# Substitutions in a nanobody against a streptococcal bacteriocin immunity protein

The target was a bacteriocin immunity protein from Streptococcus, or possibly one domain of it. The modelled site lay on its helices and mixed hydrophobic side chains with polar and charged ones.

Target sequence: MEKQSQLQILIHSLYNNKEISLTEDFRKQLLETAKQFSSSNEDLLAVRLSFAVSKELLSFKGEPPTELLDLAKFVQKKEAKYKQGIVWSGIFKI

Starting nanobody (VHH): QVQLVESGGGVVQPGRSLRLSCAASGFTWTIFFSGWYRQAPGKQRELVASISINLDPTNYADSVKGRFTISRDNSKNTMYLQMNSLKPEDTAVYYCAKLATGGGDIKAYWGQGTQVTVSS

Predicted complex (target, then binder):
């Protein structure tokens, strides 16, 4: 039985909510990420999306939508884990 | 009590340089994104430069690439923006911003801004 991953659920909830005003660039990046679910590692997709999510969060003058905040928490957690791996390799400085 | 305080703004002639500082205090939250934004009169606030923990830890607006450099000094809990070859179009109020996580929440923190005016 195949289940949607948490990343898939978060992206679909955010992208399909027509009441949320997202920047055009961010909507495009969400769509491109969604196209890669079947062919790419979910952790890598989350890490790649992290910058776009952070930039989008700061575009709101008021409170960001809950769907965006939930996505941000997920991708930030994944990015922190990935960066720990890079630091322990000893080749790259942070 | 989280506080961000910008400093280093001023009035300078075109072609000159300024260094902005953003001192942070009171953080009990994990910071994962820091950036400089600017807002010119009558315009929307725009991202100028940022540091994050992703694969591309620095990012710059096209209009400032090669002229501006963002940096951090973690020992002083301070972020900097070195602004070289300043142009009249760089005139704006500059804000530092940070995103942080704690207690299951994400919060955005903004400084009050520092004025940069580039004029002959």
């Amino acid at each position: 039985m195949e289940k949607q991953s948490q990343l898939q659920i978060l992206i679909h909830s955010l992208y399909n909510n027509k009441e949320i005003s997202l920047t055009e660039d961010f909507r495009k990046q969400l769509l491109e990420t969604a196209k890669q679910f079947s062919s790419s590692n979910e952790d890598l997709l989350a890490v790649r999306l992290s910058f776009a999510v952070s930039k989008e969060l700061l575009s709101f003058k008021g409170e960001p939508p809950t769907e965006l905040l939930d996505l941000a928490k997920f991708v930030q957690k994944k990015e922190a884990k990935y960066k720990q791996g890079i630091v322990w390799s000893g080749i790259f400085k942070i | 009590q989280v506080q961000l305080v910008e400093s280093g703004g001023g009035v300078v002639q075109p072609g000159r340089s300024l260094r902005l500082s953003c001192a942070a205090s009171g953080f009990t939250w994990t910071i994962f994104f820091s950036g400089w934004y600017r807002q010119a009169p009558g315009k929307q606030r725009e991202l100028v430069a940022s540091i994050s923990i992703n694969l591309d830890p620095t990012n710059y607006a096209d209009s400032v690439k090669g002229r501006f450099t963002i940096s951090r000094d973690n020992s002083k809990n301070t972020m900097y923006l070195q602004m070289n070859s300043l142009k009249p179009e760089d005139t704006a109020v500059y804000y530092c911003a940070k995103l942080a996580t704690g207690g299951g929440d994400i919060k955005a923190y903004w400084g009050q801004g520092t004025q940069v005016t580039v004029s002959s």

All structures and outcomes here were computed rather than measured, with each substitution's effect inferred from the predicted interface. Each design was compared with the parent sequence, meaning the best one up to that point. All substitutions were in the nanobody, and numbering is sequential along each chain rather than by an antibody scheme.

## Design 1: serine 52 to asparagine

Ser52, in CDR2, had no consistent contact with the target. Replacing it with asparagine was predicted to strengthen binding, and the substitution was kept. Asn52 hydrogen-bonded to the target's Ser50, while the binder's Leu55 gained packing against the target's Glu79. The longer amide probably reached a polar partner that serine could not.

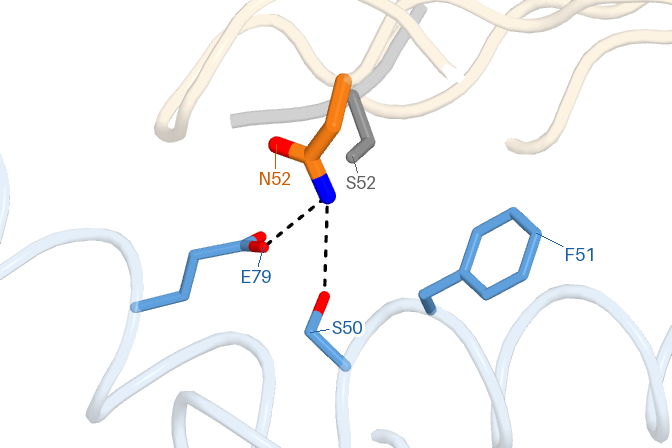
Serine 52 (gray) to asparagine (orange), with the target's Ser50, Phe51 and Glu79 in blue. Dashes in these pictures mark polar contacts in a single prediction; only those that persist from model to model count as bonds in the text.

## Design 2: isoleucine 53 to glutamate, aspartate 56 to asparagine

In CDR2, the backbone of Ile53 hydrogen-bonded to the target's Lys83, while Asp56 had no regular partner. Together, the substitutions were predicted to stabilize the complex, and both entered the parent sequence.

Glu53 only grazed Lys83 and Asn56 stayed out of steady contact, so the contacts did not explain the gain. Adding a negative charge near the lysine may have helped, as may removing one from a loop facing the target's Glu79, but neither substitution was tested alone.

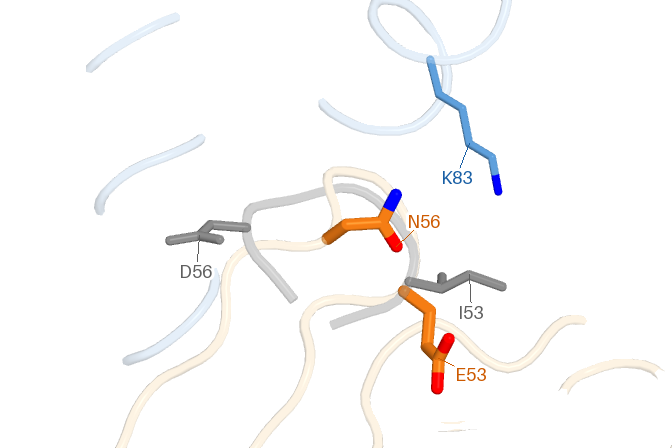
Isoleucine 53 to glutamate and aspartate 56 to asparagine, with the target's Lys83.

## Design 3: phenylalanine 32 to alanine, asparagine 52 to leucine

Phe32, in CDR1, rested against the target's Gln76, and Asn52 by now hydrogen-bonded to the target's Ser50 and Glu79. This pair was predicted to weaken binding greatly and was dropped. The nanobody could no longer be placed with confidence. Alanine lacks the ring's packing surface and leucine's side chain cannot hydrogen-bond, so either could have been responsible.

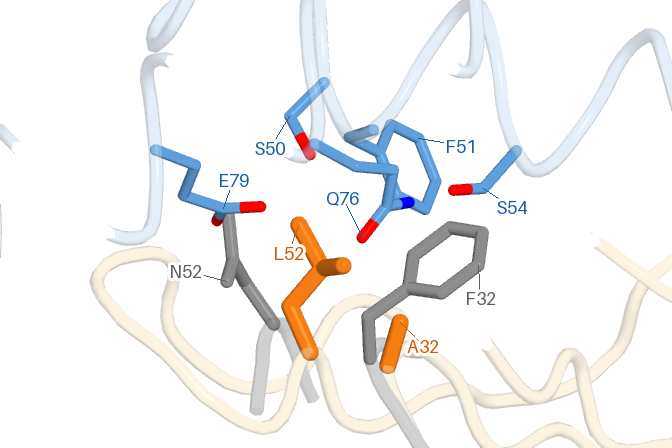
Phenylalanine 32 to alanine and asparagine 52 to leucine, with the target's Ser50, Phe51, Ser54, Gln76 and Glu79.

## Design 4: phenylalanine 32 to leucine, glutamate 53 to valine

Phe32 lay against the target's Gln76, and Glu53 brushed its Lys83. The combination was predicted to destabilize the complex severely, so the parent sequence stood.

Leu32 still touched Gln76, Val53 had no lasting contact, and the binder's Asn56 now met the target's Phe51. The unchanged Asn52, however, lost both of its hydrogen bonds. That suggested a shift in how CDR2 sat on the target, which either substitution might have caused.

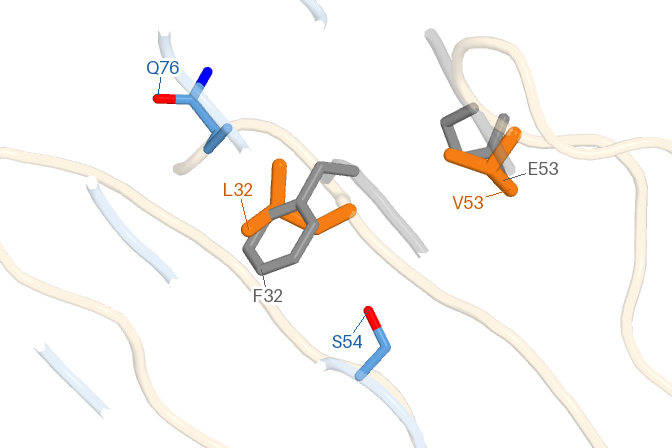
Phenylalanine 32 to leucine and glutamate 53 to valine, with the target's Ser54 and Gln76.

## Design 5: alanine 108 to leucine

Ala108, in CDR3, made only glancing contact with the target's Leu58. Leucine here was predicted to weaken binding sharply and was not kept. No reliable binding geometry emerged. Since the binder's Phe33, Tyr37, Ala97, Leu99 and Trp110 already surrounded Leu58, there may have been no room for a larger side chain.

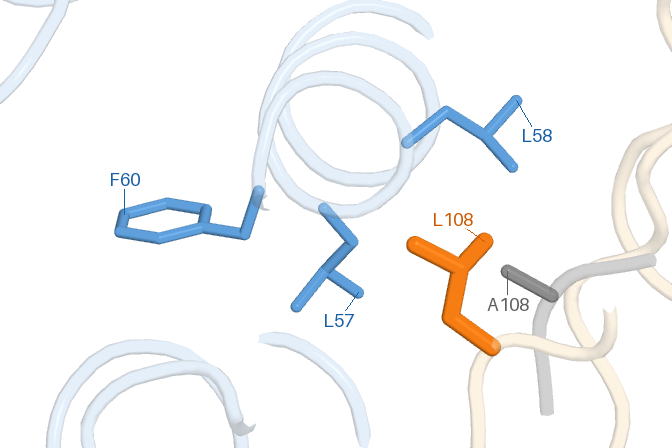
Alanine 108 to leucine, with the target's Leu57, Leu58 and Phe60.

## Design 6: leucine 99 to alanine, glycine 102 to aspartate

Within CDR3, Leu99 nestled against the target's Ser54, Leu57 and Leu58, whereas Gly102 had no persistent contact. The design was predicted to destabilize the complex substantially and was discarded. Its position on the target was uncertain. Shortening Leu99 plausibly left a gap in the hydrophobic packing, although replacing a flexible glycine could also have distorted the loop.

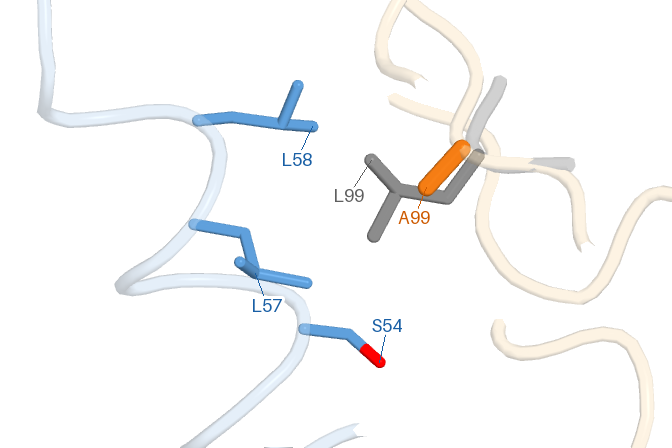
Leucine 99 to alanine, with the target's Ser54, Leu57 and Leu58.

## Design 7: proline 57 to serine

Pro57, in CDR2, had no steady partner on the target. Serine was predicted to strengthen binding and was carried forward. It made no consistent contact either, so the effect was presumably indirect. Proline restricts the backbone, and removing it may have let the loop settle more comfortably.

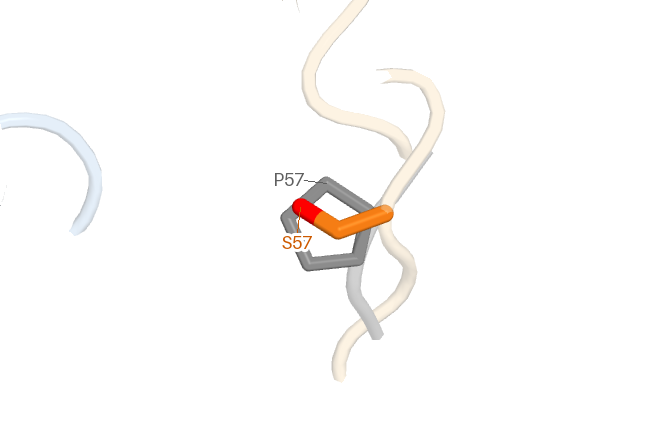
Proline 57 to serine, with no target residue close enough to be drawn.

## Design 8: isoleucine 106 to tyrosine

Ile106, in CDR3, sat against the target's Ala72 and Lys73. Tyrosine was predicted to weaken binding by a wide margin, and isoleucine stayed.

Tyr106 actually touched more of the target, covering Leu69, Ala72, Lys73 and Gln76 and hydrogen-bonding to Gln76 and the Lys73 backbone. Meanwhile, the binder's Thr101 lost its packing against Gln76. The bulky ring may have displaced part of CDR3, at a cost that the added contacts did not repay.

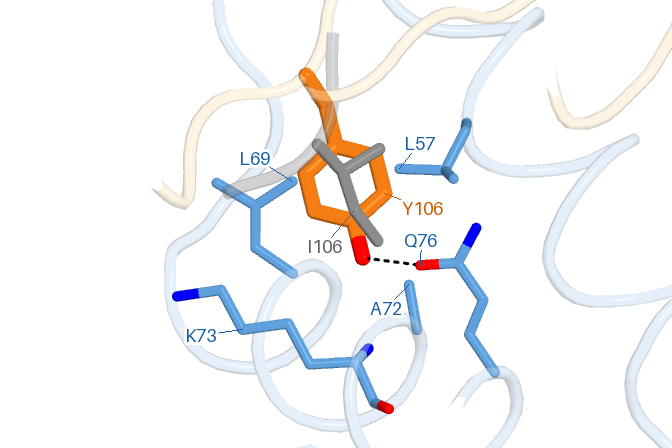
Isoleucine 106 to tyrosine, with the target's Leu57, Leu69, Ala72, Lys73 and Gln76.

## Design 9: serine 50 to tyrosine, asparagine 54 to glutamine

The binder's Ser50 just reached the target's Phe51, and its Asn54 both packed against and hydrogen-bonded to the target's Glu79. Enlarging these two CDR2 residues was predicted to destabilize the complex greatly, so neither substitution was retained.

Tyr50 packed against Phe51, while Gln54 stayed beside Glu79 without the hydrogen bond. The binder's Leu55 and Asn59 lost their packing against Glu79 and Phe51, respectively. Crowding by the ring, an overlong amide, or both could account for this.

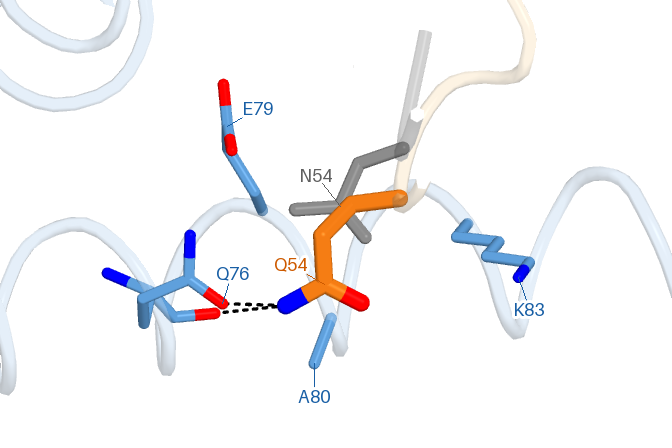
Asparagine 54 to glutamine, with the target's Gln76, Glu79, Ala80 and Lys83.

## Design 10: glutamate 53 to valine, leucine 99 to alanine

Glu53 had no regular contact in this parent sequence, while Leu99 still met the target's Ser54, Leu57 and Leu58. The two substitutions were predicted to weaken binding severely and were set aside. The complex could not be modelled confidently. Lost leucine packing was the simplest explanation, but both substitutions had appeared in earlier unfavorable pairs and neither was isolated.

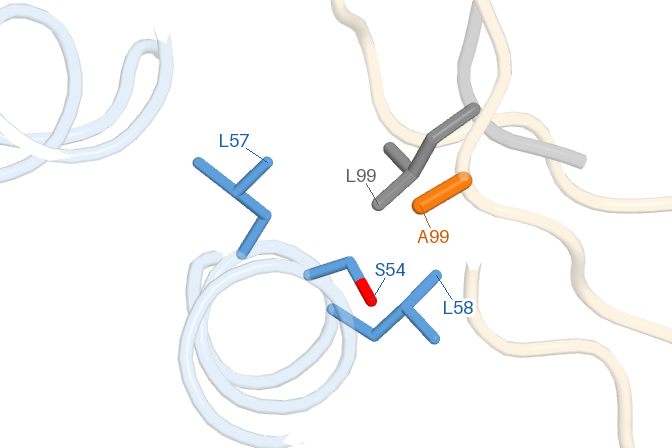
Leucine 99 to alanine, beside the target's Ser54, Leu57 and Leu58.

## Design 11: threonine 30 to aspartate

Thr30, in CDR1, made no sustained contact with the target. Aspartate was predicted to leave binding about the same, and the parent sequence was retained. Asp30 found no steady partner either, as might be expected outside the core of the interface.

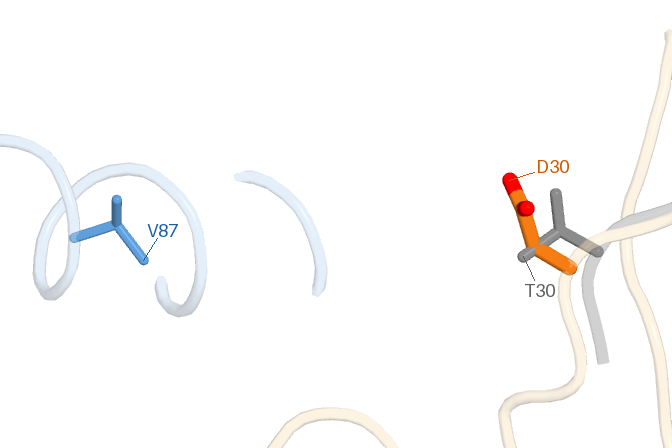
Threonine 30 to aspartate, with the target's Val87.

## Design 12: asparagine 52 to tyrosine

At this stage Asn52 hydrogen-bonded to the target's Glu79. Tyrosine was predicted to destabilize the complex and was not adopted.

Tyr52 hydrogen-bonded to the target's Ser50, Gln76 and Glu79 and packed against its Ser50, Phe51 and Glu79. Yet the binder's Leu47, Leu55 and Thr101 lost their packing against Phe51, Glu79 and Gln76, respectively. The large ring seemed to gain its contacts at the expense of the surrounding fit.

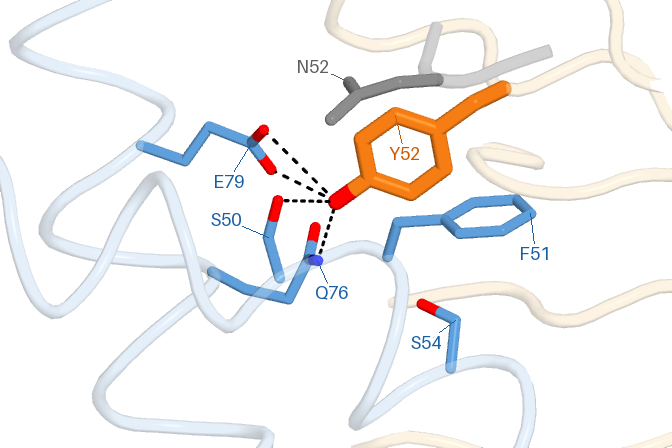
Asparagine 52 to tyrosine, with the target's Ser50, Phe51, Ser54, Gln76 and Glu79.

## Design 13: phenylalanine 32 to methionine

Phe32, which leaned on the target's Gln76, was this time changed alone. Methionine was predicted to weaken binding, so phenylalanine remained. Met32 kept the Gln76 contact, leaving no lost partner to explain the result. A rigid, flat ring may cover the glutamine or support CDR1 better than a flexible chain does.

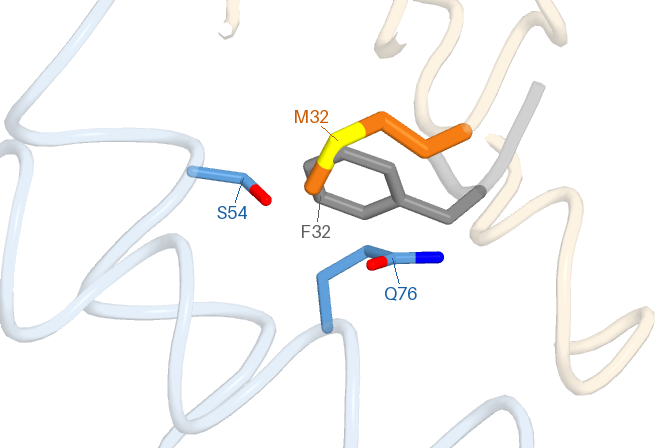
Phenylalanine 32 to methionine, with the target's Ser54 and Gln76.

## Design 14: leucine 99 to tryptophan

Leu99 occupied the patch formed by the target's Ser54, Leu57 and Leu58. Introducing tryptophan was predicted to destabilize the complex greatly, and the design was dropped. It gave no dependable arrangement of the two proteins. The indole was probably too large for a space that leucine already filled.

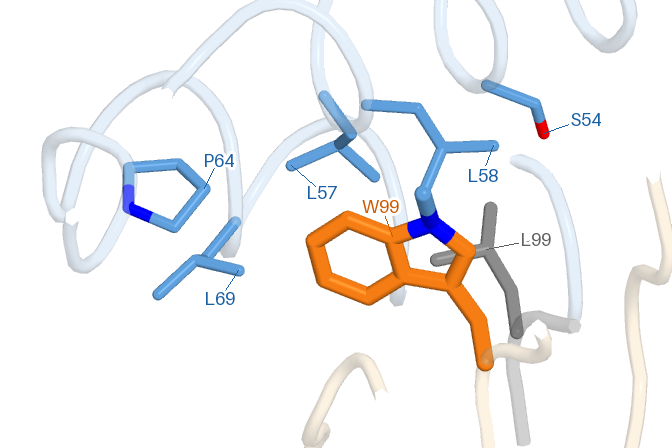
Leucine 99 to tryptophan, with the target's Ser54, Leu57, Leu58, Pro64 and Leu69.

## Design 15: isoleucine 106 to methionine

Ile106 contacted the target's Ala72 and Lys73. The change to methionine was predicted to weaken binding and was not carried forward. Met106 touched the same residues, so the contacts offered no explanation. Taken with the tyrosine result, this suggested a preference for a compact, branched side chain.

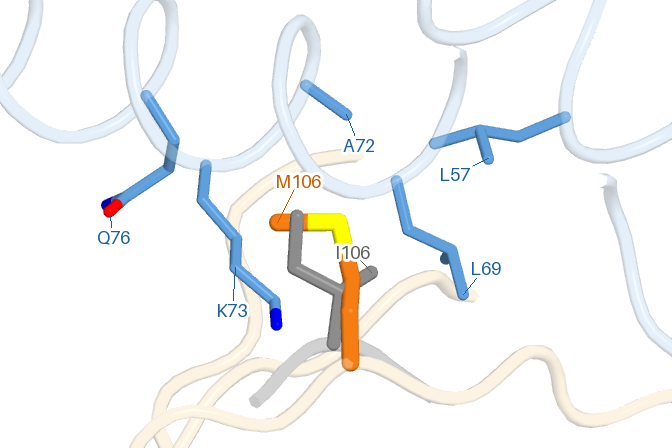
Isoleucine 106 to methionine, with the target's Leu57, Leu69, Ala72, Lys73 and Gln76.

## Design 16: threonine 30 to asparagine, asparagine 56 to glycine

Neither Thr30 nor Asn56 engaged the target consistently. The predicted stability of the complex was essentially unchanged, and the parent sequence stayed in place. Asn30 and Gly56 also lacked steady contacts. The binder's Thr101 lost its packing against the target's Gln76, which suggested that this loss alone did not explain designs 8 and 12.

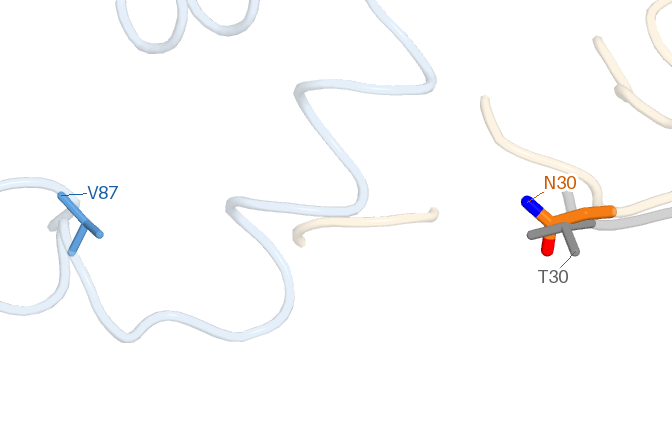
Threonine 30 to asparagine, with the target's Val87.

## The resulting sequence and what the target favored

Best design overall: QVQLVESGGGVVQPGRSLRLSCAASGFTWTIFFSGWYRQAPGKQRELVASINENLNSTNYADSVKGRFTISRDNSKNTMYLQMNSLKPEDTAVYYCAKLATGGGDIKAYWGQGTQVTVSS

It carried serine 52 to asparagine, isoleucine 53 to glutamate, aspartate 56 to asparagine and proline 57 to serine, all in CDR2. Together they were predicted to strengthen binding greatly over the start, and the interface was modelled with confidence.

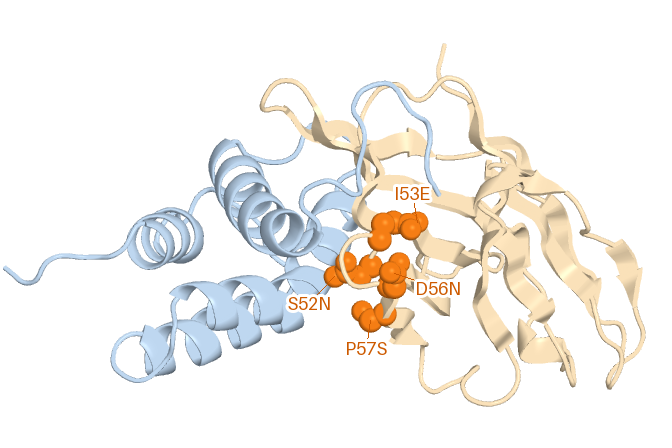
The whole final complex, with the target in pale blue, the binder in pale orange and the side chains that differ from the start as orange spheres.

The predictions favored a closely fitted hydrophobic center. The binder's Phe33, Tyr37, Ala97, Leu99 and Trp110 gathered around the target's Leu58, while Phe33, Leu47 and Asn59 covered the target's Phe51. Leucine was preferred at binder position 99 and a small alanine at 108. Alongside these, the favored choices were an aromatic Phe32 against the target's Gln76 and a branched Ile106 against its Ala72 and Lys73, with the binder's Gly104 backbone hydrogen-bonding to that lysine.

Around the target's Glu79, the predictions favored short amides, with the binder's Asn52 and Asn54 both supplying hydrogen bonds. They also preferred serine to proline at binder position 57 and favored Glu53 and Asn56 as a pair, while position 30 tolerated both polar replacements. The main thing they disfavored was extra bulk at binder positions 52, 99, 106 and 108, even where a larger side chain touched more of the target.